Client: The target is a putative SPP1-family phage head-tail adaptor from Proteiniclasticum.

Target sequence: MIRRNKYTHDELNSGQLSYGCDKHTRDAAGKRTGSTFEIAGILNFKNMSLRESDYNLYEAIDKVIARKVKVYYVPGIEKNHKVILEGEKYDITRIDPDNEKTFLYLYLERVNV

Starting binder: HNFFAAFGDQSESIRETTRYQYRPILNLMRDDLTQELEESPVDEEKTEMIQELIEQIEEQFEILAEPDFDVEEIMQNVYQIETEVFEVLQ

Backbone model:
Amino acid sequence: MIRRNKYTHDELNSGQLSYGCDKHTRDAAGKRTGSTFEIAGILNFKNMSLRESDYNLYEAIDKVIARKVKVYYVPGIEKNHKVILEGEKYDITRIDPDNEKTFLYLYLERVNV
Amino acid sequence: HNFFAAFGDQSESIRETTRYQYRPILNLMRDDLTQELEESPVDEEKTEMIQELIEQIEEQFEILAEPDFDVEEIMQNVYQIETEVFEVLQ
Repeated sequence: MIRRNKYTHDELNSGQLSYGCDKHTRDAAGKRTGSTFEIAGILNFKNMSLRESDYNLYEAIDKVIARKVKVYYVPGIEKNHKVILEGEKYDITRIDPDNEKTFLYLYLERVNV
Repeated sequence: HNFFAAFGDQSESIRETTRYQYRPILNLMRDDLTQELEESPVDEEKTEMIQELIEQIEEQFEILAEPDFDVEEIMQNVYQIETEVFEVLQ
């Protein structure tokens, strides 16, 4: 029996995340007056365990990876985006597509807000 | 269950991302259901269930092609379809 484990309920069943950009509002003088989060997309995700090698790699550059998540492959997600997941905002440190471009693995660092 | 209400209006960017996310999932489920019919001649009840699920999948492709489709509706429909497909193919 061939298992078809690429569906959302088997593969991406940890919830939904959104990703997008902060948009800064400015007055006529260019002074920042505030910001809003502009959502570019909403993706189902799966929580992934961080491996020891993941920790070792990012310790060397003084970054702490808070989360690793798996999502379906979509174009247009970039490292300058933010992710909102379970009410918390994250920076994207790394985006790894798999070889067949079925999934993306996102490595997330907590934003200090 | 209305988790999209917290995000405000559904933008075209959100709809386009939803199309990218769900079209491959819908194709995969349709392929898996078609393969089940070809490889495992099943009883009439299971055959009818599979054919109905394929029809539901085709309906989602039609919804996704609309310029103003409801993202929440697609996510709810696909979740339900996936649940039934998983049960039928186990």

Consultant: Every structure and binding effect discussed here is a computational prediction, not a measurement.

Client: Should E82R go into the affinity-maturation round?

Consultant: No; it is predicted to undermine binding. The binder's Glu82, on helix 4, packs against target Tyr7 and Thr8 and hydrogen-bonds to Thr8 and the backbone of Thr8 and His9. Arginine only grazes other residues, and the binder shifts. It probably cannot replace the carboxylate as a hydrogen-bond acceptor.

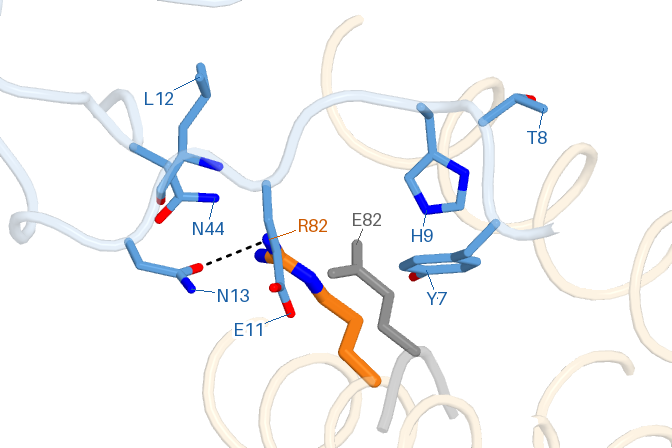
E82R near target Tyr7, Thr8, His9 and Glu11, with the old side chain gray, the new one orange and target residues blue. These views use one predicted model apiece and draw its polar contacts as dashes; the text goes by what most predictions agree on, which may be fewer bonds.

Client: Which binds more tightly, the running best or a variant with Y22L and E36Q?

Consultant: The running best, by a wide predicted margin. The variant finds no reliable placement. On the binder's helix 2, Tyr22 hydrogen-bonds to target Asn44, which leucine's side chain cannot do, while Glu36 has no consistent contact. The lost hydroxyl is a suspect, but neither mutation is isolated.

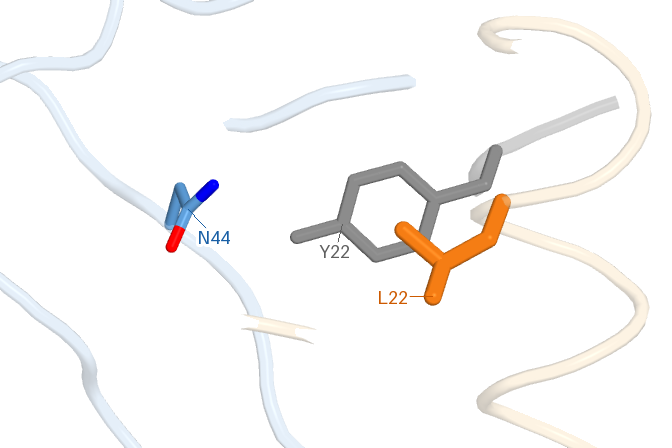
Y22L beside target Asn44.

Client: Does the L89I variant hold the target more tightly?

Consultant: Seemingly not; its predicted grip loosens. The binder's Leu89, late in helix 4, brushes target Tyr7, and isoleucine brushes Tyr7 and Arg3. Elsewhere, helix 2 loses some contacts with target Ala40 and Tyr72. The local change does not explain those losses.

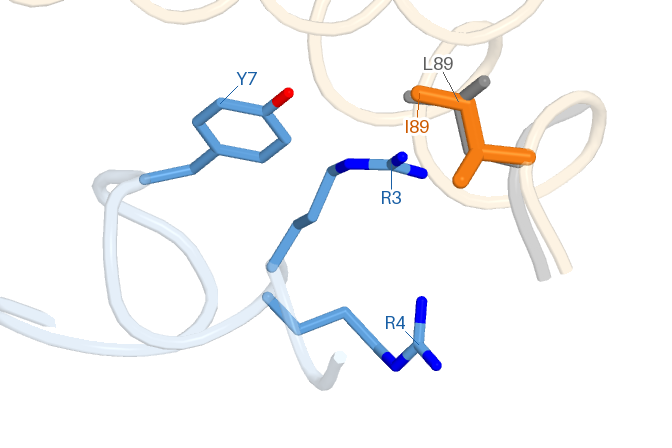
L89I near target Arg3, Arg4 and Tyr7.

Client: Do F3Y and S13A together reduce the binder's hold?

Consultant: Yes, the modelled hold is reduced. On helix 1, the binder's Tyr3 keeps phenylalanine's packing on target Gln16, adds a hydrogen bond to its backbone and reaches Ile42. On helix 2, however, alanine gives up Ser13's backbone hydrogen bond and most of its packing with target Ala40. That loss may outweigh the gain.

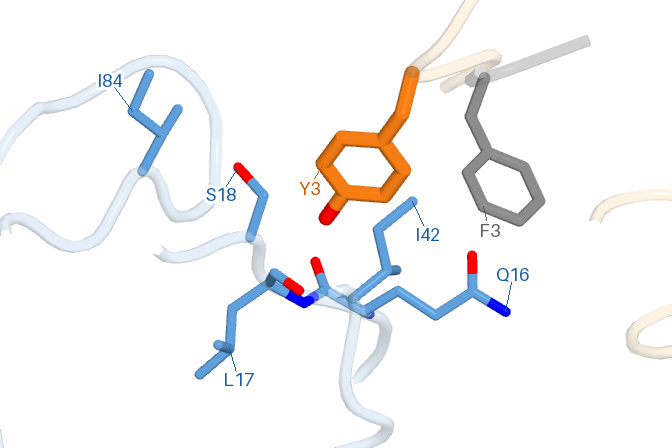
F3Y near target Gln16, Ser18 and Ile42.

Client: Does a variant with Q21Y and Y22W lose affinity?

Consultant: Yes, a great deal of predicted affinity is lost, and no convincing complex forms. The binder's Gln21, on helix 2, hydrogen-bonds to the backbone of target Ile42 and Asn44 while packing on Leu43 and Tyr72. Larger rings may disrupt both that fit and the neighboring Tyr22's bond to the target.

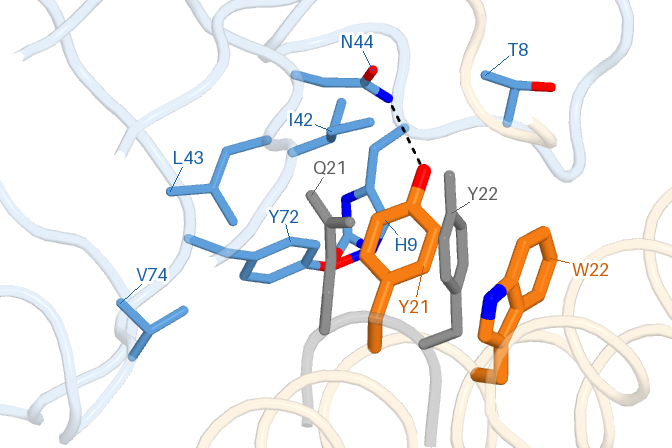
Q21Y and Y22W near target Ile42, Leu43, Asn44 and Tyr72.

Client: What do T17N and D32F do to affinity?

Consultant: They lower it in the prediction, and leave the binding mode uncertain. Both lie on helix 2. The binder's Thr17 hydrogen-bonds to target Tyr19 and the Ala40 backbone and packs on Tyr19 and Gly41; its Asp32 hydrogen-bonds to target Tyr7. Asparagine changes the shape and phenylalanine removes the polar group, so either could be responsible.

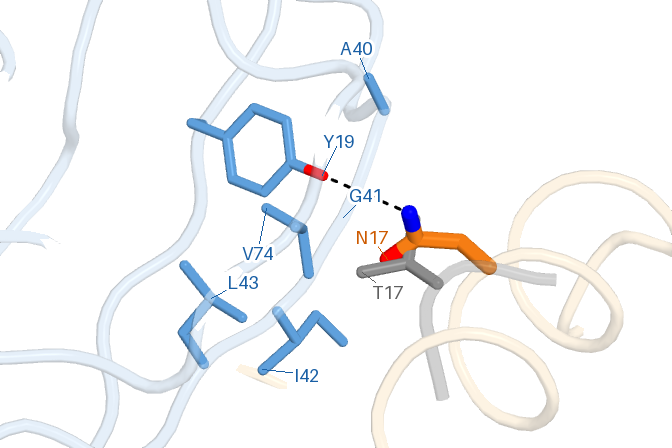
T17N near target Tyr19, Ala40 and Gly41.

Client: Should I14Y with Q21F go into affinity maturation?

Consultant: No; the pair is predicted to undermine binding severely, with no dependable docking. The binder's Ile14, on helix 2, rests against target Ile39 and Ile42, a hydrophobic patch that tyrosine may crowd. Phenylalanine also removes the amide of the binder's Gln21.

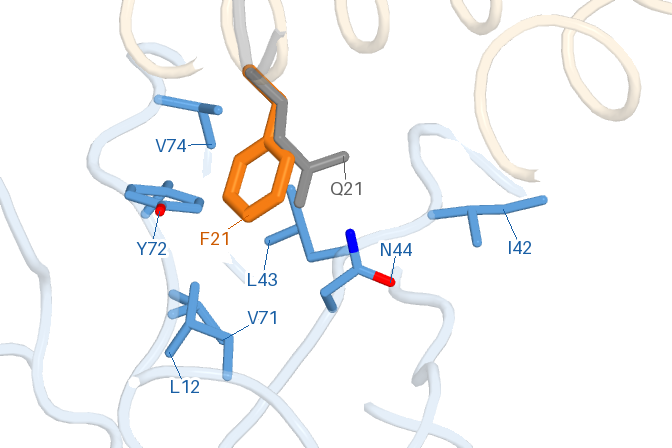
Q21F near target Ile42, Asn44 and Tyr72.

Client: Compare Q35H plus E82K with the running best: which binds more tightly?

Consultant: The running best is expected to, by far; the variant cannot be placed with confidence. The binder's Gln35, on helix 2, only skims target Arg4. Lysine, like arginine earlier, puts a positive charge in place of Glu82's acceptor group, making it the likelier cause, though the pair leaves that open.

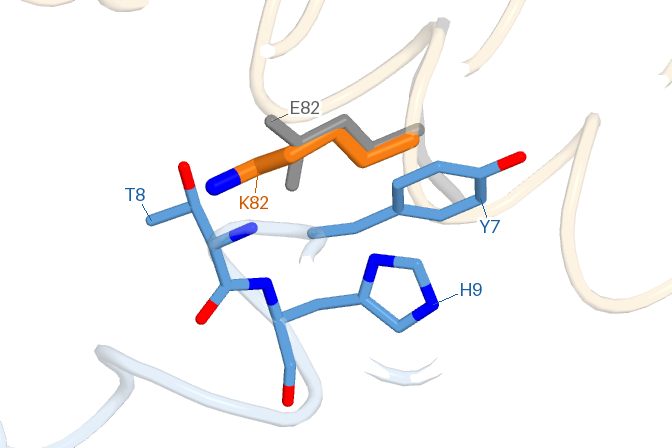
E82K near target Tyr7, Thr8 and His9.

Client: Does a variant with F7L and T17Y hold on more tightly?

Consultant: Seemingly not; its modelled grip loosens drastically, and its position is unresolved. The binder's Phe7, on helix 1, covers target Ser18, Ile39 and Ile42. Leucine offers less surface there, while tyrosine may be too large for the binder's Thr17 site against target Gly41.

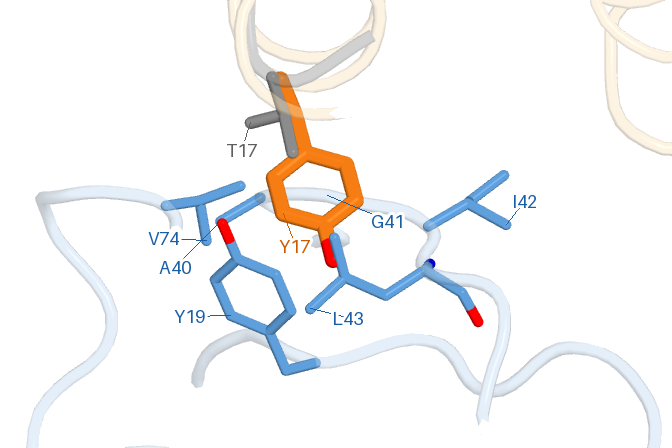
T17Y near target Tyr19, Ala40 and Gly41.

Client: Do Y22K and L89Q reduce how well the binder holds on?

Consultant: Yes, the predicted hold is greatly reduced, with no credible arrangement. The binder trades Tyr22, its link to target Asn44, for a flexible charged chain, and Leu89, beside target Tyr7, for a polar one. Their effects cannot be separated.

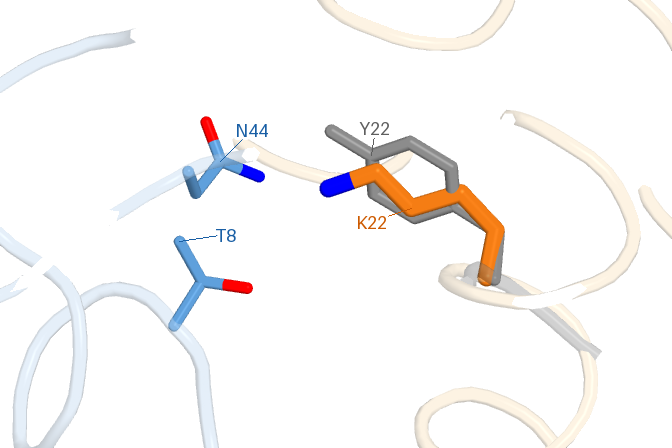
Y22K near target Thr8 and Asn44.

Client: Does Q21F alone lose affinity?

Consultant: Yes, predicted affinity falls steeply, and again no clear complex emerges. This mutation is therefore damaging without I14Y. A phenyl ring can pack but cannot make the hydrogen bonds that the binder's Gln21 offers the target backbone, and its bulk may also interfere.

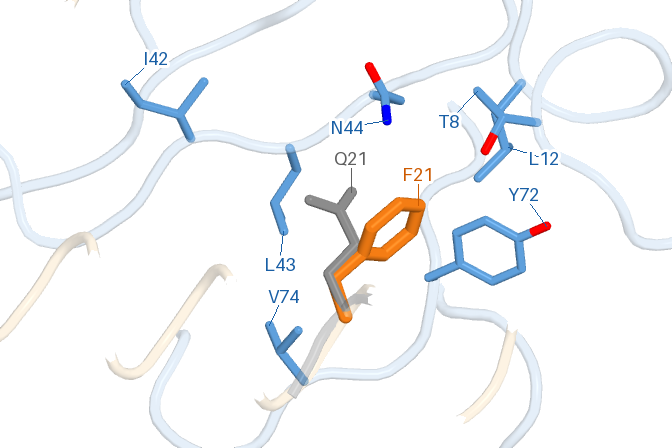
Q21F near target Ile42, Leu43, Asn44 and Tyr72.

Client: What does F86R do to affinity?

Consultant: It raises predicted affinity. The binder's Phe86, on helix 4, packs on target His9, whereas arginine forms a salt bridge with target Glu11. The binder's Pro24 also gains packing on target Tyr72, although its Thr17 loses contact with target Tyr19. The charge pairing plausibly drives the gain. F86R is carried forward as the running best.

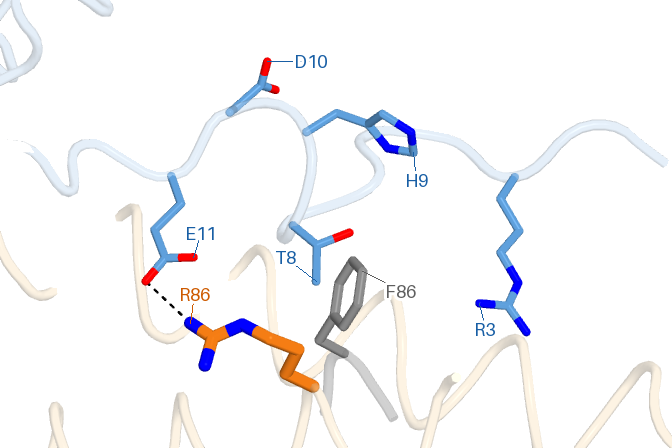
F86R near target His9, Asp10 and Glu11.

Client: Should F4T with T17M go into affinity maturation?

Consultant: No; the computed binding is far weaker, with no settled placement. In the running best, the binder's Phe4, on helix 1, has no lasting target contact, and Thr17 packs on target Gly41. Methionine may be too long for that close approach, but losing the phenylalanine could matter too.

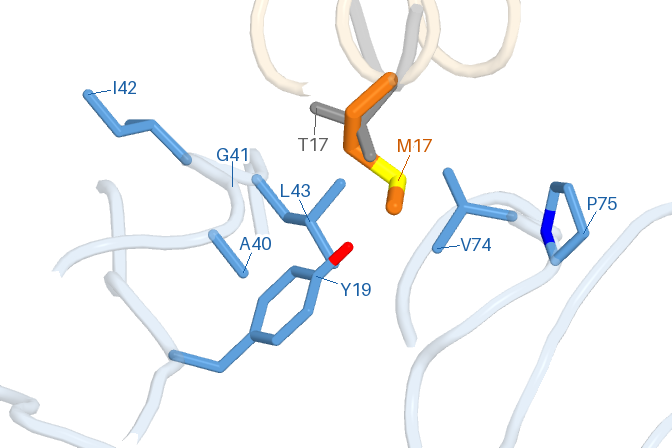
T17M near target Tyr19, Gly41 and Leu43.

Client: Which binds more tightly, the running best or Q21A plus E39K?

Consultant: The running best, by a large modelled margin; the variant's docking is uncertain. Alanine removes the binder's Gln21 amide and much of the side chain that packs on target Leu43, Asn44 and Tyr72. The binder's Glu39, on helix 2, lightly touches target Met1 and Arg3, and lysine might repel that arginine.

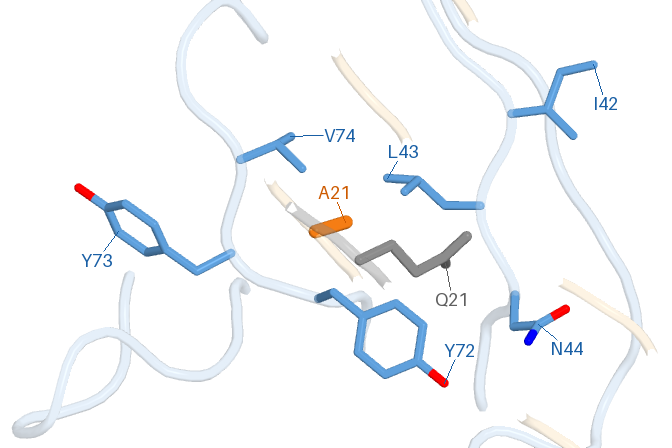
Q21A near target Leu43, Asn44 and Tyr72.

Client: Does the L28D variant grip more tightly?

Consultant: Seemingly not; its predicted grip is much looser, without a trustworthy position. The binder's Leu28, on helix 2, now only grazes target Tyr72, which hardly explains so large a drop. It packs on target Lys6 and Tyr7 in the starting design, so aspartate may put a charge where a hydrophobic surface is needed.

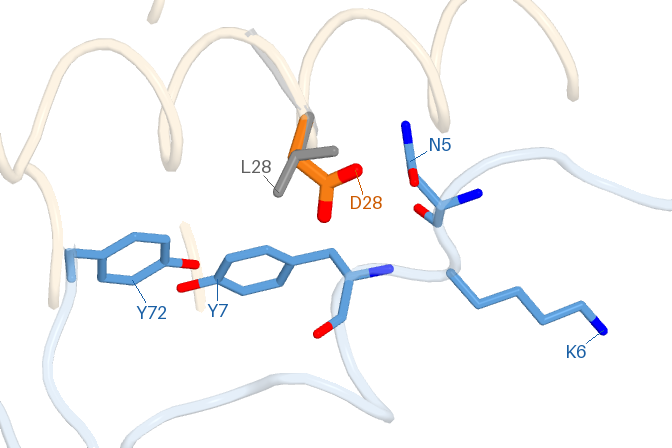
L28D near target Lys6, Tyr7 and Tyr72.

Client: Do Q21S and P24D reduce the hold?

Consultant: Yes, the expected hold is sharply reduced, and the complex is poorly defined. Serine is polar but probably too short to reach the target backbone as the binder's Gln21 does. Aspartate also replaces the binder's Pro24, a nonpolar helix 2 contact with target Tyr72. Either could hurt.

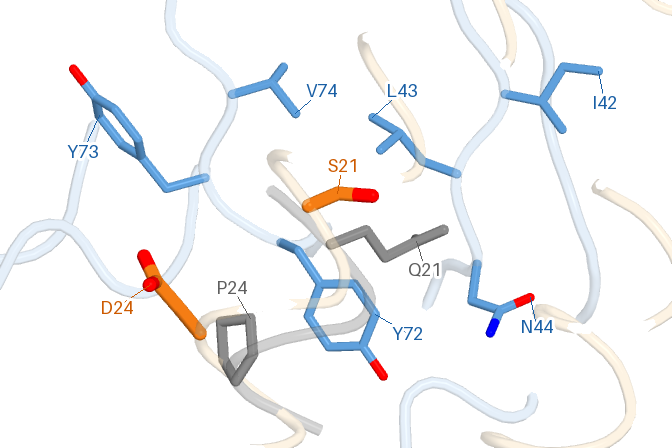
Q21S and P24D near target Ile42, Asn44 and Tyr72.

Client: Does a variant with F4I and S13L lose affinity?

Consultant: Yes, the predicted loss is large, despite several new contacts, including the binder's Ile4 on target Ile42. Its Leu13 still packs on target Ala40 but lacks serine's backbone hydrogen bond, and its Gln21 stops packing on target Asn44. As with S13A, the missing hydroxyl is a plausible but unisolated cause.

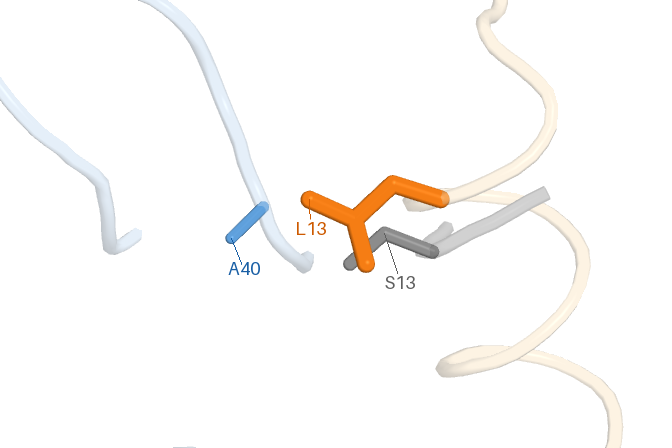
S13L beside target Ala40.

Client: What do F7L and Y22L do to affinity?

Consultant: They lower it greatly in the model. The binder's Phe7 packs on target Ile42, while leucine keeps no stable contact. Binder position 22 merely brushes target Asn44 with either residue. Some packing appears elsewhere, but the binder's Pro24 leaves target Tyr72. The lost ring at position 7 may matter, though the mutations act together.

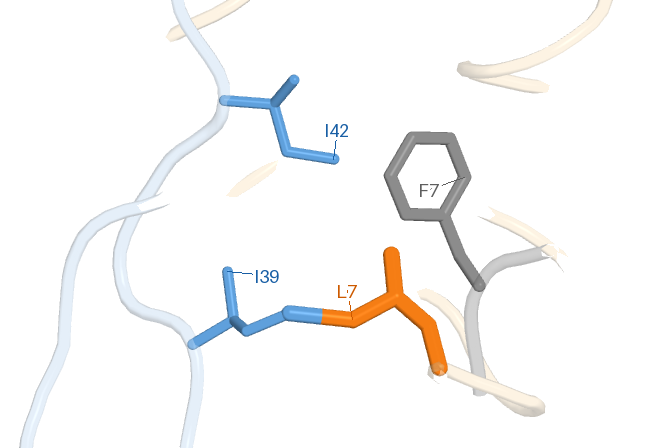
F7L near target Ile39 and Ile42.

Client: Should P24R with D32H go into affinity maturation?

Consultant: Yes; the pair is predicted to boost binding greatly. The binder's Arg24 keeps proline's packing on target Tyr72, extends to Thr102 and hydrogen-bonds to the Lys101 backbone. Where the binder's Asp32 now only skims target Arg4 and Tyr7, histidine packs on Lys6 and Tyr7 and hydrogen-bonds to Asp10. The binder's Thr17 also regains target Tyr19 and reaches Leu43. Both new side chains combine packing with hydrogen bonding, so neither gets sole credit. Both are carried forward.

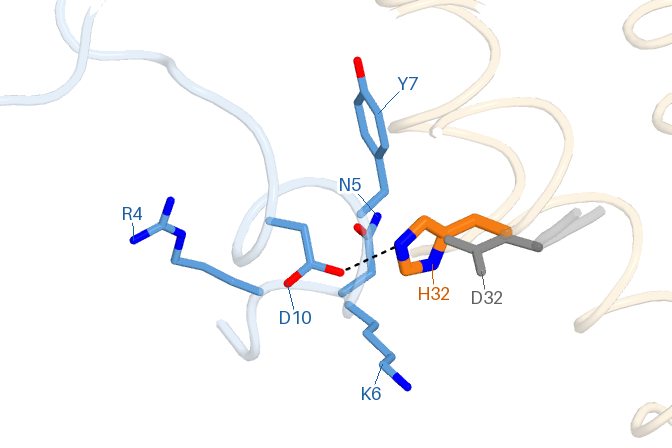
D32H near target Lys6, Tyr7 and Asp10.

Client: Which design is best overall?

Consultant: The one carrying P24R, D32H and F86R. Its modelled interface is confident, and it is predicted to bind far better than the start.

Final binder: HNFFAAFGDQSESIRETTRYQYRRILNLMRDHLTQELEESPVDEEKTEMIQELIEQIEEQFEILAEPDFDVEEIMQNVYQIETEVREVLQ

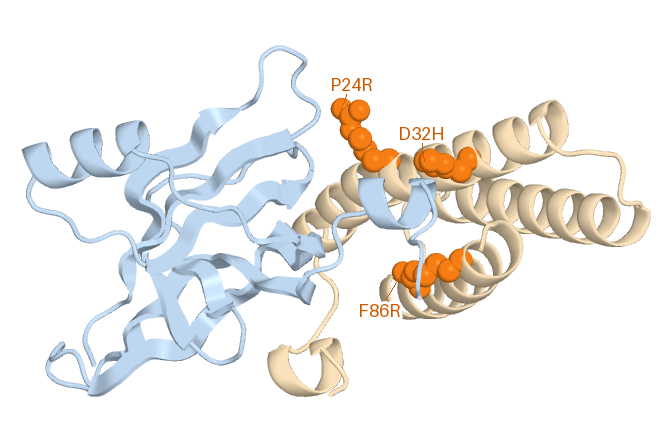
The final complex, with the target pale blue, the binder pale orange and side chains that differ from the start as orange spheres.

Client: What does this target want from a binder?

Consultant: The predictions favor helix 2 as the main contact surface, with binder Ser13, Thr17 and Gln21 offering hydrogen bonds along the target strand from Ala40 to Asn44 and to nearby Tyr19. Binder Phe3, Phe4, Phe7 and Ile14 supply hydrophobic cover around target Ile39 and Ile42, while binder Leu28, Met29 and Val85 surround target Tyr7.

They also favor side chains that both pack and make polar contacts: binder Arg24 reaching the target's Lys101 backbone, binder His32 meeting target Asp10, and binder Arg86 pairing with target Glu11. Binder position 82 appears to need an acceptor such as glutamate, which ends up bonded to target Tyr7.

On the binder, single mutations argue against phenylalanine at 21, aspartate at 28, arginine at 82 and isoleucine at 89. Paired mutations suggest, less firmly, that one should avoid shortening Gln21, enlarging Thr17, removing the Ser13 hydroxyl, or giving up the rings of Phe7 and Tyr22.